# A nanobody against a loop-rich face of a gamma-glutamylcyclotransferase family protein

A surface made largely of loops poses a mixed chemical problem. Its exposed amides and backbone groups need hydrogen-bond partners once water is displaced, while the aromatic rings and prolines between them call for nonpolar cover. The target here, a gamma-glutamylcyclotransferase family protein from Rhizobiaceae, presents such a surface to a nanobody. All structures and binding effects described are computed, and only experiments could confirm them.

Target sequence: MVEIVHVFAFGTLKKGFVLHQRGLAGAHYCGRAQTRKAYPMVIAGQWFAPMMFDEPGTGSIVSGELYELSGEMLSKLDRLESVGQPGHFRKRIELETASGNLADAFAYFKARRLAVPIYTGYLSTYDDDRFVPTERRS

Starting nanobody: EVQLVESGGRLVRTGGSLRLSCAASGSLSSIGSMGWFRQAPGKEREVVALIQLSSNRTWHADFVKGRFTISRDNAKNTVYLQMNSLKPEDTAVYYCAAFDYLGYTSYWGQGTQVTVSS

Numbering is sequential along each chain and follows no antibody scheme. Each candidate is made from, and compared with, the baseline, meaning the best design so far.

## The binding loops around the target's Gln46 and Trp47

With phenylalanine in place of Trp59 in CDR2 and serine in place of Gly103 in CDR3, predicted affinity falls sharply. In the baseline, Trp59 rests against the target's Phe48 and Tyr119, while Gly103 grazes its Gln46 and Leu114. The candidate has no reliable bound model. A smaller ring may cover less surface, and serine may distort CDR3, but the two effects cannot be separated.

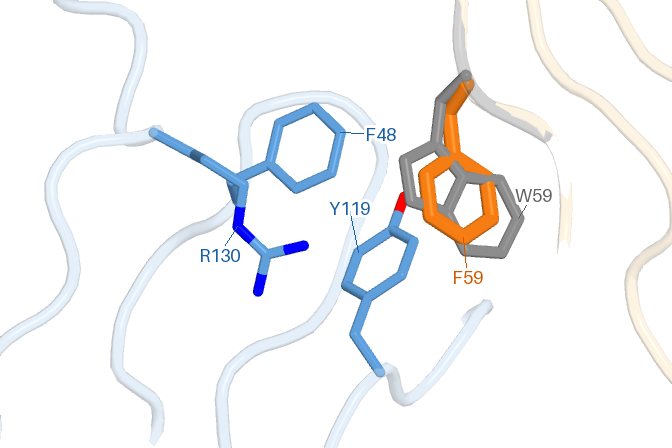
Phenylalanine in place of Trp59, overlaid on the baseline pose, with the old side chain gray, the new one orange and the target's Phe48, Tyr119 and Arg130 blue. Dashes in these pictures mark polar contacts in a single prediction; the text counts only contacts that most of the models share.

Tryptophan in place of Gly32 in CDR1, with threonine in place of Asp100 in CDR3, is predicted to weaken binding greatly. Gly32 lies just within reach of the target's Gln46 and Trp47, and the backbone of Asp100 hydrogen-bonds to that glutamine. Crowding by the new indole is plausible, although the candidate cannot be placed well enough to tell.

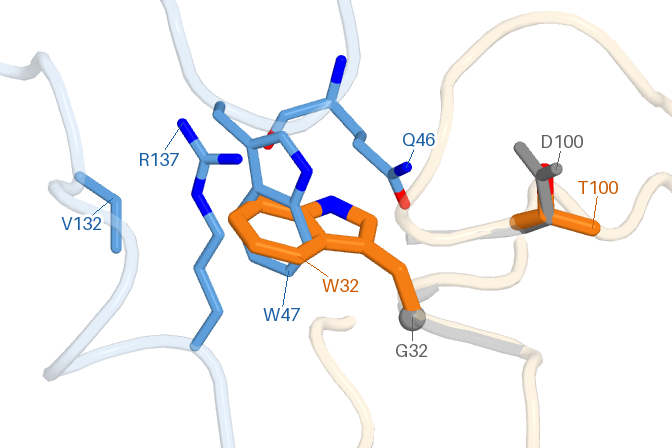
Tryptophan in place of Gly32 and threonine in place of Asp100, overlaid on the baseline pose near the target's Gln46, Trp47, Val132 and Arg137.

Arginine in place of Tyr101 in CDR3 leaves predicted affinity about level, so the baseline stands. Both residues hydrogen-bond through their backbone to the target's Gln46 and Trp47 and lie against Trp47 and Arg137. Arginine's long stem apparently stands in for the ring. Framework Phe37 loses contact with the target's Val116 at no evident cost.

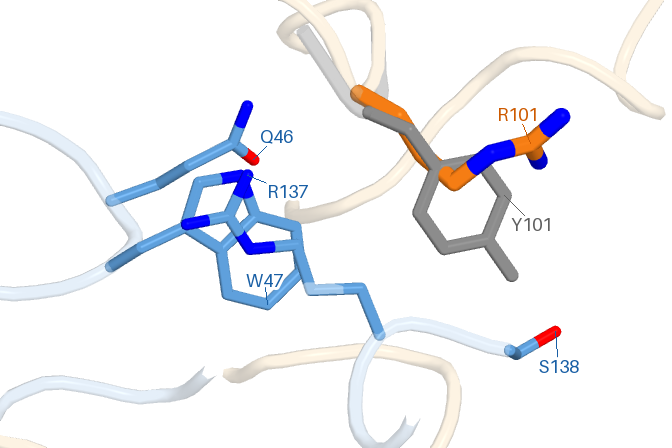
Arginine in place of Tyr101, beside the target's Gln46, Trp47, Arg137 and Ser138.

Leucine in place of Ser33 in CDR1 and glycine in place of Ser54 in CDR2 bring a steep fall in predicted affinity. Ser33 normally hydrogen-bonds to the target's Gln46 through both backbone and side chain. Ser54 bonds to the target's backbone at Arg137 and touches Ser138. No dependable pose emerges, and losing either hydroxyl could be responsible.

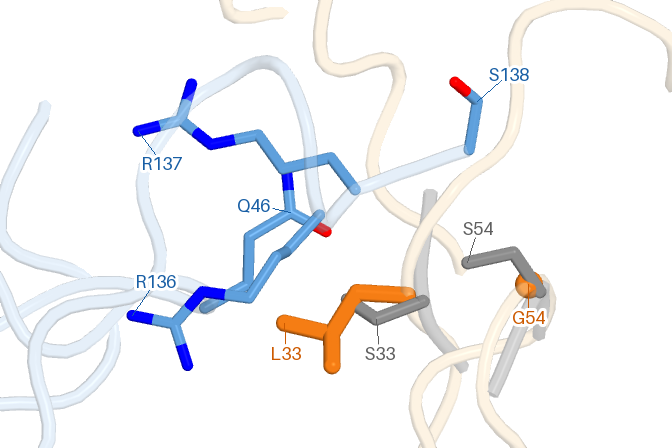
Leucine in place of Ser33 and glycine in place of Ser54, overlaid on the baseline pose with the target's Gln46, Arg136, Arg137 and Ser138.

Pairing asparagine in place of Ser30 in CDR1 with arginine in place of Tyr101 makes little difference to predicted binding, and neither is kept. Position 30 forms no lasting contact with either side chain. Arg101 keeps the backbone bond to the target's Trp47 and lies against Trp47, Arg137 and Ser138, although the bond to Gln46 is absent here.

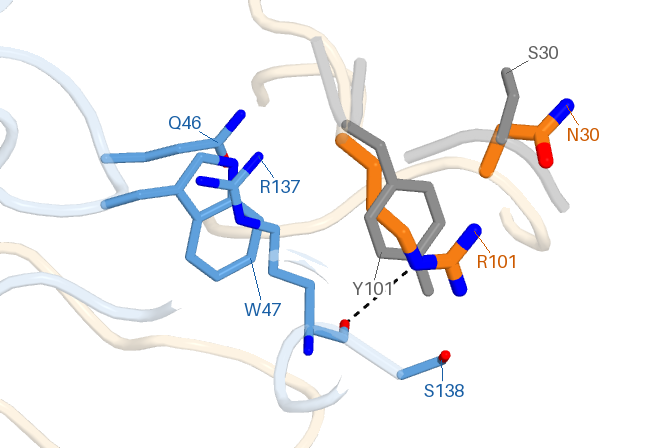
Arginine in place of Tyr101 and asparagine in place of Ser30, with the target's Gln46, Trp47, Arg137 and Ser138.

With glutamate in place of Tyr101 and leucine in place of Tyr104, both in CDR3, predicted affinity is essentially unchanged, and the baseline stays. Glu101 gives up tyrosine's packing but preserves its backbone bonds. Tyr104 hydrogen-bonds to the target's Gln85 and covers Gln85, Pro86 and His88, whereas leucine reaches only Pro86. Neither ring seems essential.

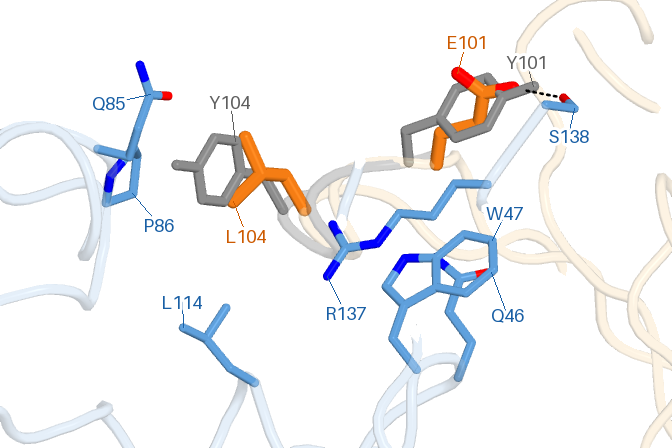
Glutamate in place of Tyr101 and leucine in place of Tyr104, among target residues including Gln46, Trp47, Gln85 and Pro86.

Arginine in place of Gly32, on its own, is predicted to weaken binding severely. Glycine only brushes the target's Gln46 and Trp47, yet its replacement leaves no credible complex. Together with the earlier tryptophan candidate, this suggests that CDR1 has little room here or needs glycine's backbone freedom.

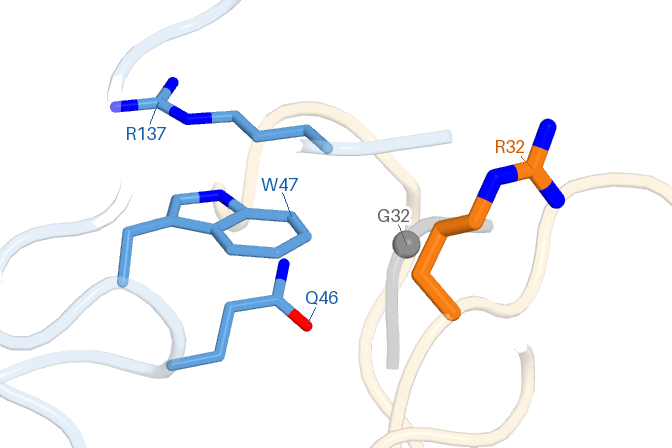
Arginine in place of Gly32, near the target's Gln46, Trp47 and Arg137.

## CDR2, CDR3 and the target's C-terminal segment

Aspartate in place of Ser54 makes predicted affinity fall. Serine's hydroxyl can donate a hydrogen bond to the target's backbone at Arg137, which a charged carboxylate cannot. That explanation remains an inference, because the candidate's pose is uncertain.

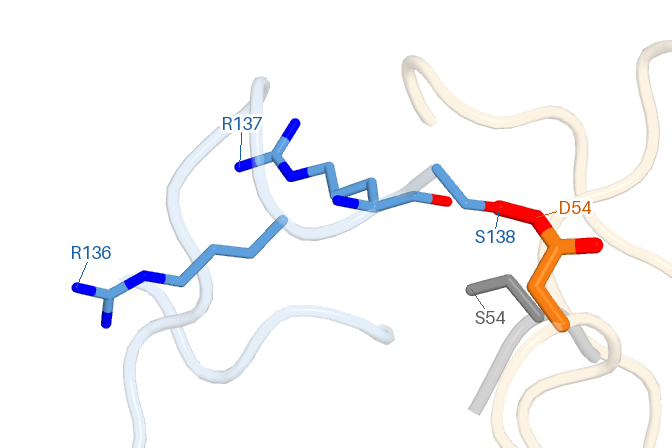
Aspartate in place of Ser54, beside the target's Arg136, Arg137 and Ser138.

With leucine in place of Tyr101 and threonine in place of Ser106, both in CDR3, predicted affinity rises sharply, and this candidate becomes the baseline. Leu101 retains the backbone bonds to the target's Gln46 and Trp47 and still leans on Trp47, though no longer on Arg137. Thr106 skims the target's Val116, where serine had no stable contact.

Elsewhere, the binder's Phe99 gains contact with the target's Pro117, while Phe37 and Tyr104 lose their packing against the target's Val116 and Gln85, respectively. CDR3 may sit better, but these modest changes hardly explain so large a gain, and neither substitution can be credited alone.

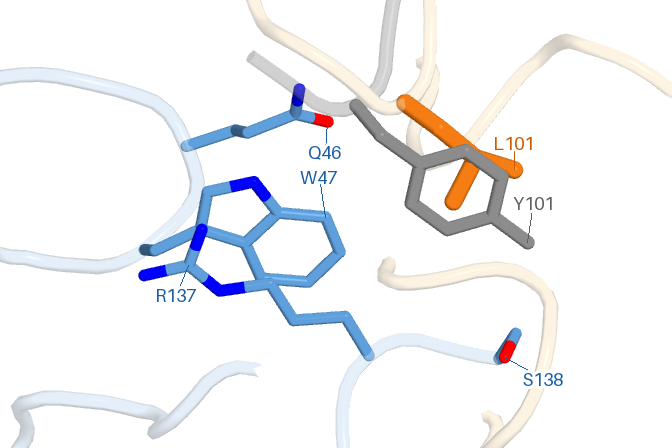
Leucine in place of Tyr101, with the target's Gln46, Trp47, Arg137 and Ser138.

Arginine in place of Gly103 causes a large fall in predicted affinity. Glycine makes only glancing contact with the target's Gln46, and the arginine candidate has no trustworthy pose. As at position 32, glycine's value probably lies in its small size or the loop shape it permits.

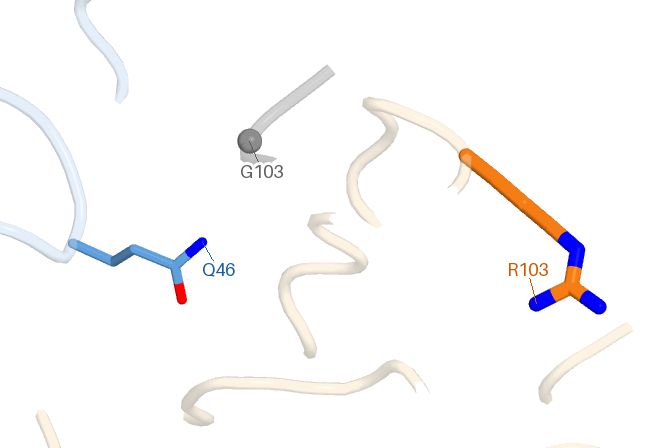
Arginine in place of Gly103, overlaid on the baseline pose beside the target's Gln46.

Isoleucine in place of Ser55 in CDR2 is predicted to strengthen binding and joins the baseline. Serine has no regular partner, whereas isoleucine lightly meets the target's Val132 and Arg136. Nearby, the binder's Gln52 gains packing against the target's Phe48, and Ser54 and Arg57 pick up hydrogen bonds to the target's backbone at Arg137 and Arg130. The branched nonpolar side chain may help settle the whole loop.

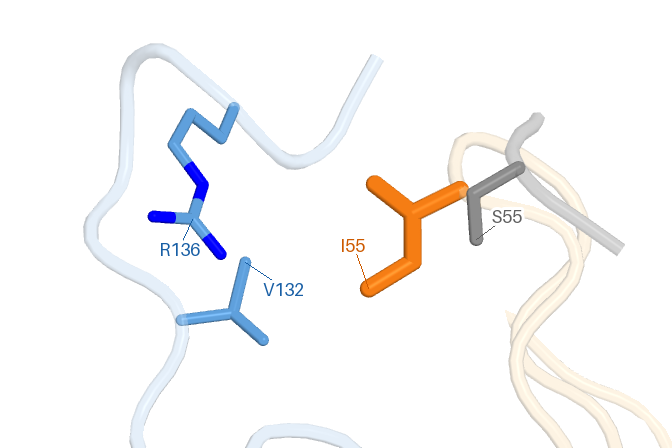
Isoleucine in place of Ser55, near the target's Val132 and Arg136.

Glutamine in place of Ser54, combined with histidine in place of Leu101, is predicted to weaken binding. Gln54 still touches the target's Ser138 but lacks serine's bonds to the backbone of Arg136 and Arg137. The binder's Gln52 also parts from the target's Phe48. His101 keeps leucine's contacts with the target's Trp47 and Arg137, loses Ser138 and regains a backbone bond to Gln46. Given the tolerance of position 101, the loss of serine is the likelier cause.

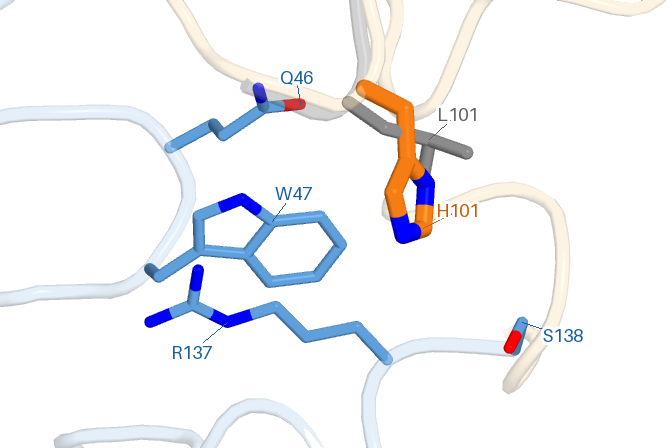
Histidine in place of Leu101, beside the target's Gln46, Trp47, Arg137 and Ser138.

## The target's Val116–Tyr119 loop and the surrounding contacts

With tryptophan in place of Arg57 in CDR2 and threonine in place of Gly103, predicted affinity falls steeply. Position 57 trades its packing and hydrogen bond at the target's Arg130 for contact with Trp47 and Val132, and Thr103 has no settled partner. The nanobody shifts, bringing framework Phe37 and Val47 onto the target's Tyr119 and Val47 off its Pro117. Ser33 loses its backbone bond and packing with the target's Gln46. The new nonpolar contacts apparently fail to repay these losses.

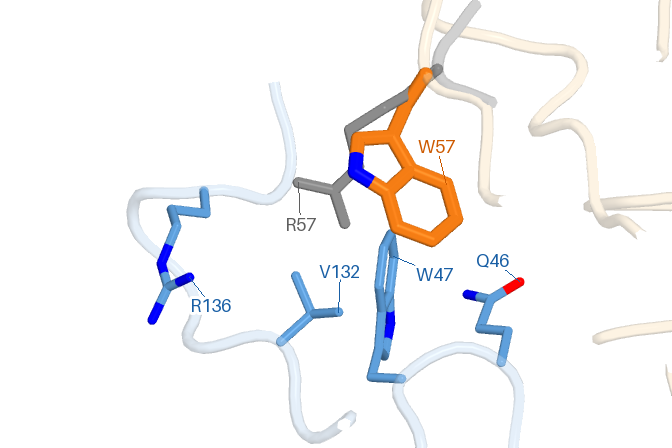
Tryptophan in place of Arg57, with the old binder overlaid on the new pose, near the target's Gln46, Trp47, Val132 and Arg136.

Tyrosine in place of Phe99 and isoleucine in place of Tyr104, both in CDR3, hold predicted affinity roughly steady and are not carried forward. Tyr99 stays against the target's Gln46 and Val116 and adds a hydrogen bond to the Val116 backbone, but leaves Pro117. Ile104 keeps the target's Pro86 and loses His88. Gains and losses may cancel, even with extra packing from the binder's Ile55, Leu102 and Trp108.

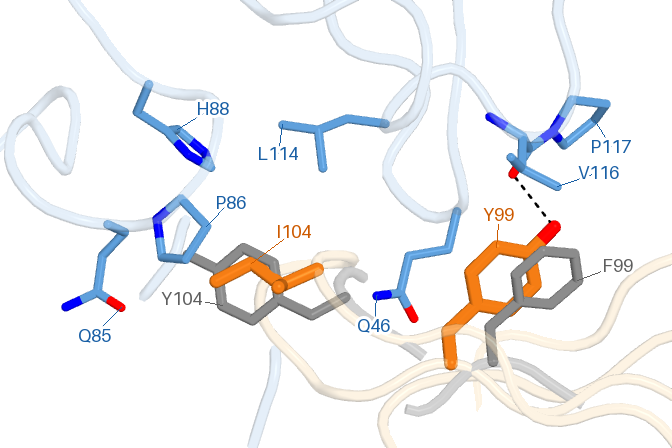
Isoleucine in place of Tyr104 and tyrosine in place of Phe99, among target residues including Pro86, His88, Val116 and Pro117.

Asparagine in place of Ser30 in CDR1 and phenylalanine in place of Leu53 in CDR2 make predicted affinity rise, and both enter the baseline. Neither position contacts the target consistently, before or after. Ile55 now packs against the target's Arg136, while Leu101 leaves its Arg137. An indirect effect on loop shape is possible, but the contacts do not explain the gain.

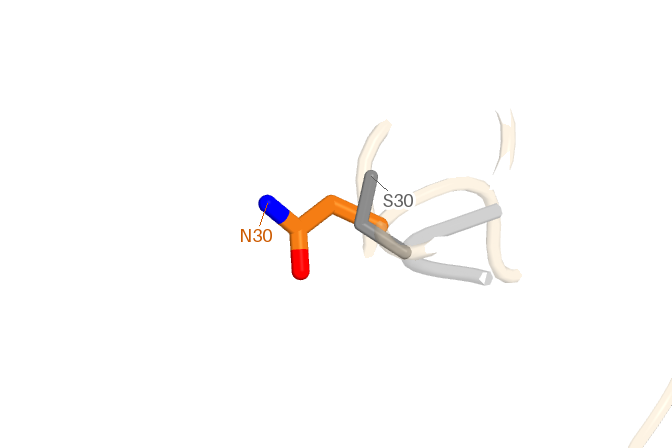
Asparagine in place of Ser30, with no target residue near enough to be drawn.

Lysine in place of Asp100, together with arginine in place of Gly103, is predicted to weaken binding drastically. In the baseline, the backbone of Asp100 bonds to the target's Gln46, and Gly103 grazes Gln46 and Leu114. The candidate cannot be positioned reliably. Arg103 alone has already produced a large fall, so the effect of lysine remains unknown.

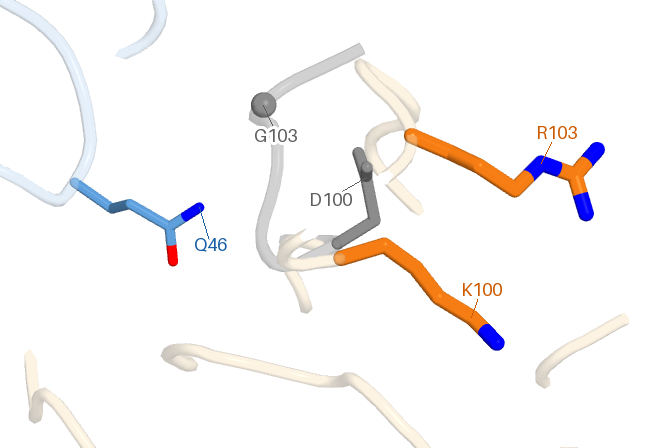
Arginine in place of Gly103 and lysine in place of Asp100, overlaid on the baseline pose beside the target's Gln46.

## The interface as a whole

The best design carries Asn30, Phe53, Ile55, Leu101 and Thr106. Its predicted affinity is far above that of the start, and its interface is modelled with confidence.

Its sequence: EVQLVESGGRLVRTGGSLRLSCAASGSLSNIGSMGWFRQAPGKEREVVALIQFSINRTWHADFVKGRFTISRDNAKNTVYLQMNSLKPEDTAVYYCAAFDLLGYTTYWGQGTQVTVSS

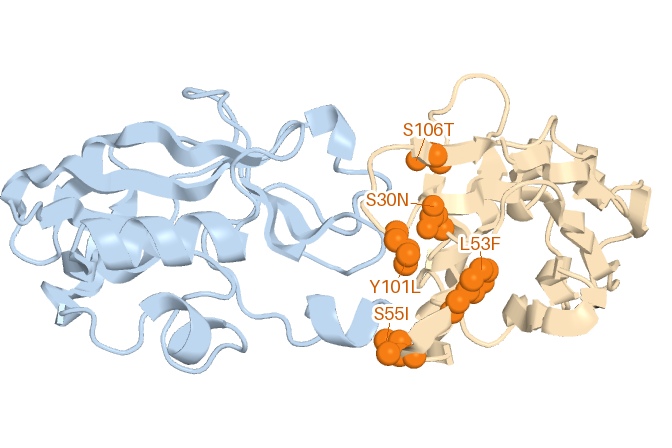
The whole final complex, with the target pale blue, the binder pale orange and the side chains that differ from the start as orange spheres.

The predictions favor a binder that surrounds the target's Gln46 and Trp47 with hydrogen bonds, from Ser33, Gln52 and the backbone at positions 100 and 101. Ser54 and Arg57 bond to the backbone of the target's C-terminal segment, with nonpolar Ile55 alongside. The binder's Phe37, Val47, Leu50, Trp59 and Phe99 supply hydrophobic cover for the target's Phe48, Val116, Pro117 and Tyr119, although none is tested singly.

Positions 101 and 104 accept several side chains, with Leu101 favored in company with Thr106, and Asn30 and Phe53 likewise help as a pair. The predictions argue against adding bulk at Gly32 or Gly103, and against removing the small hydroxyl side chain of Ser54 or, less certainly, that of Ser33.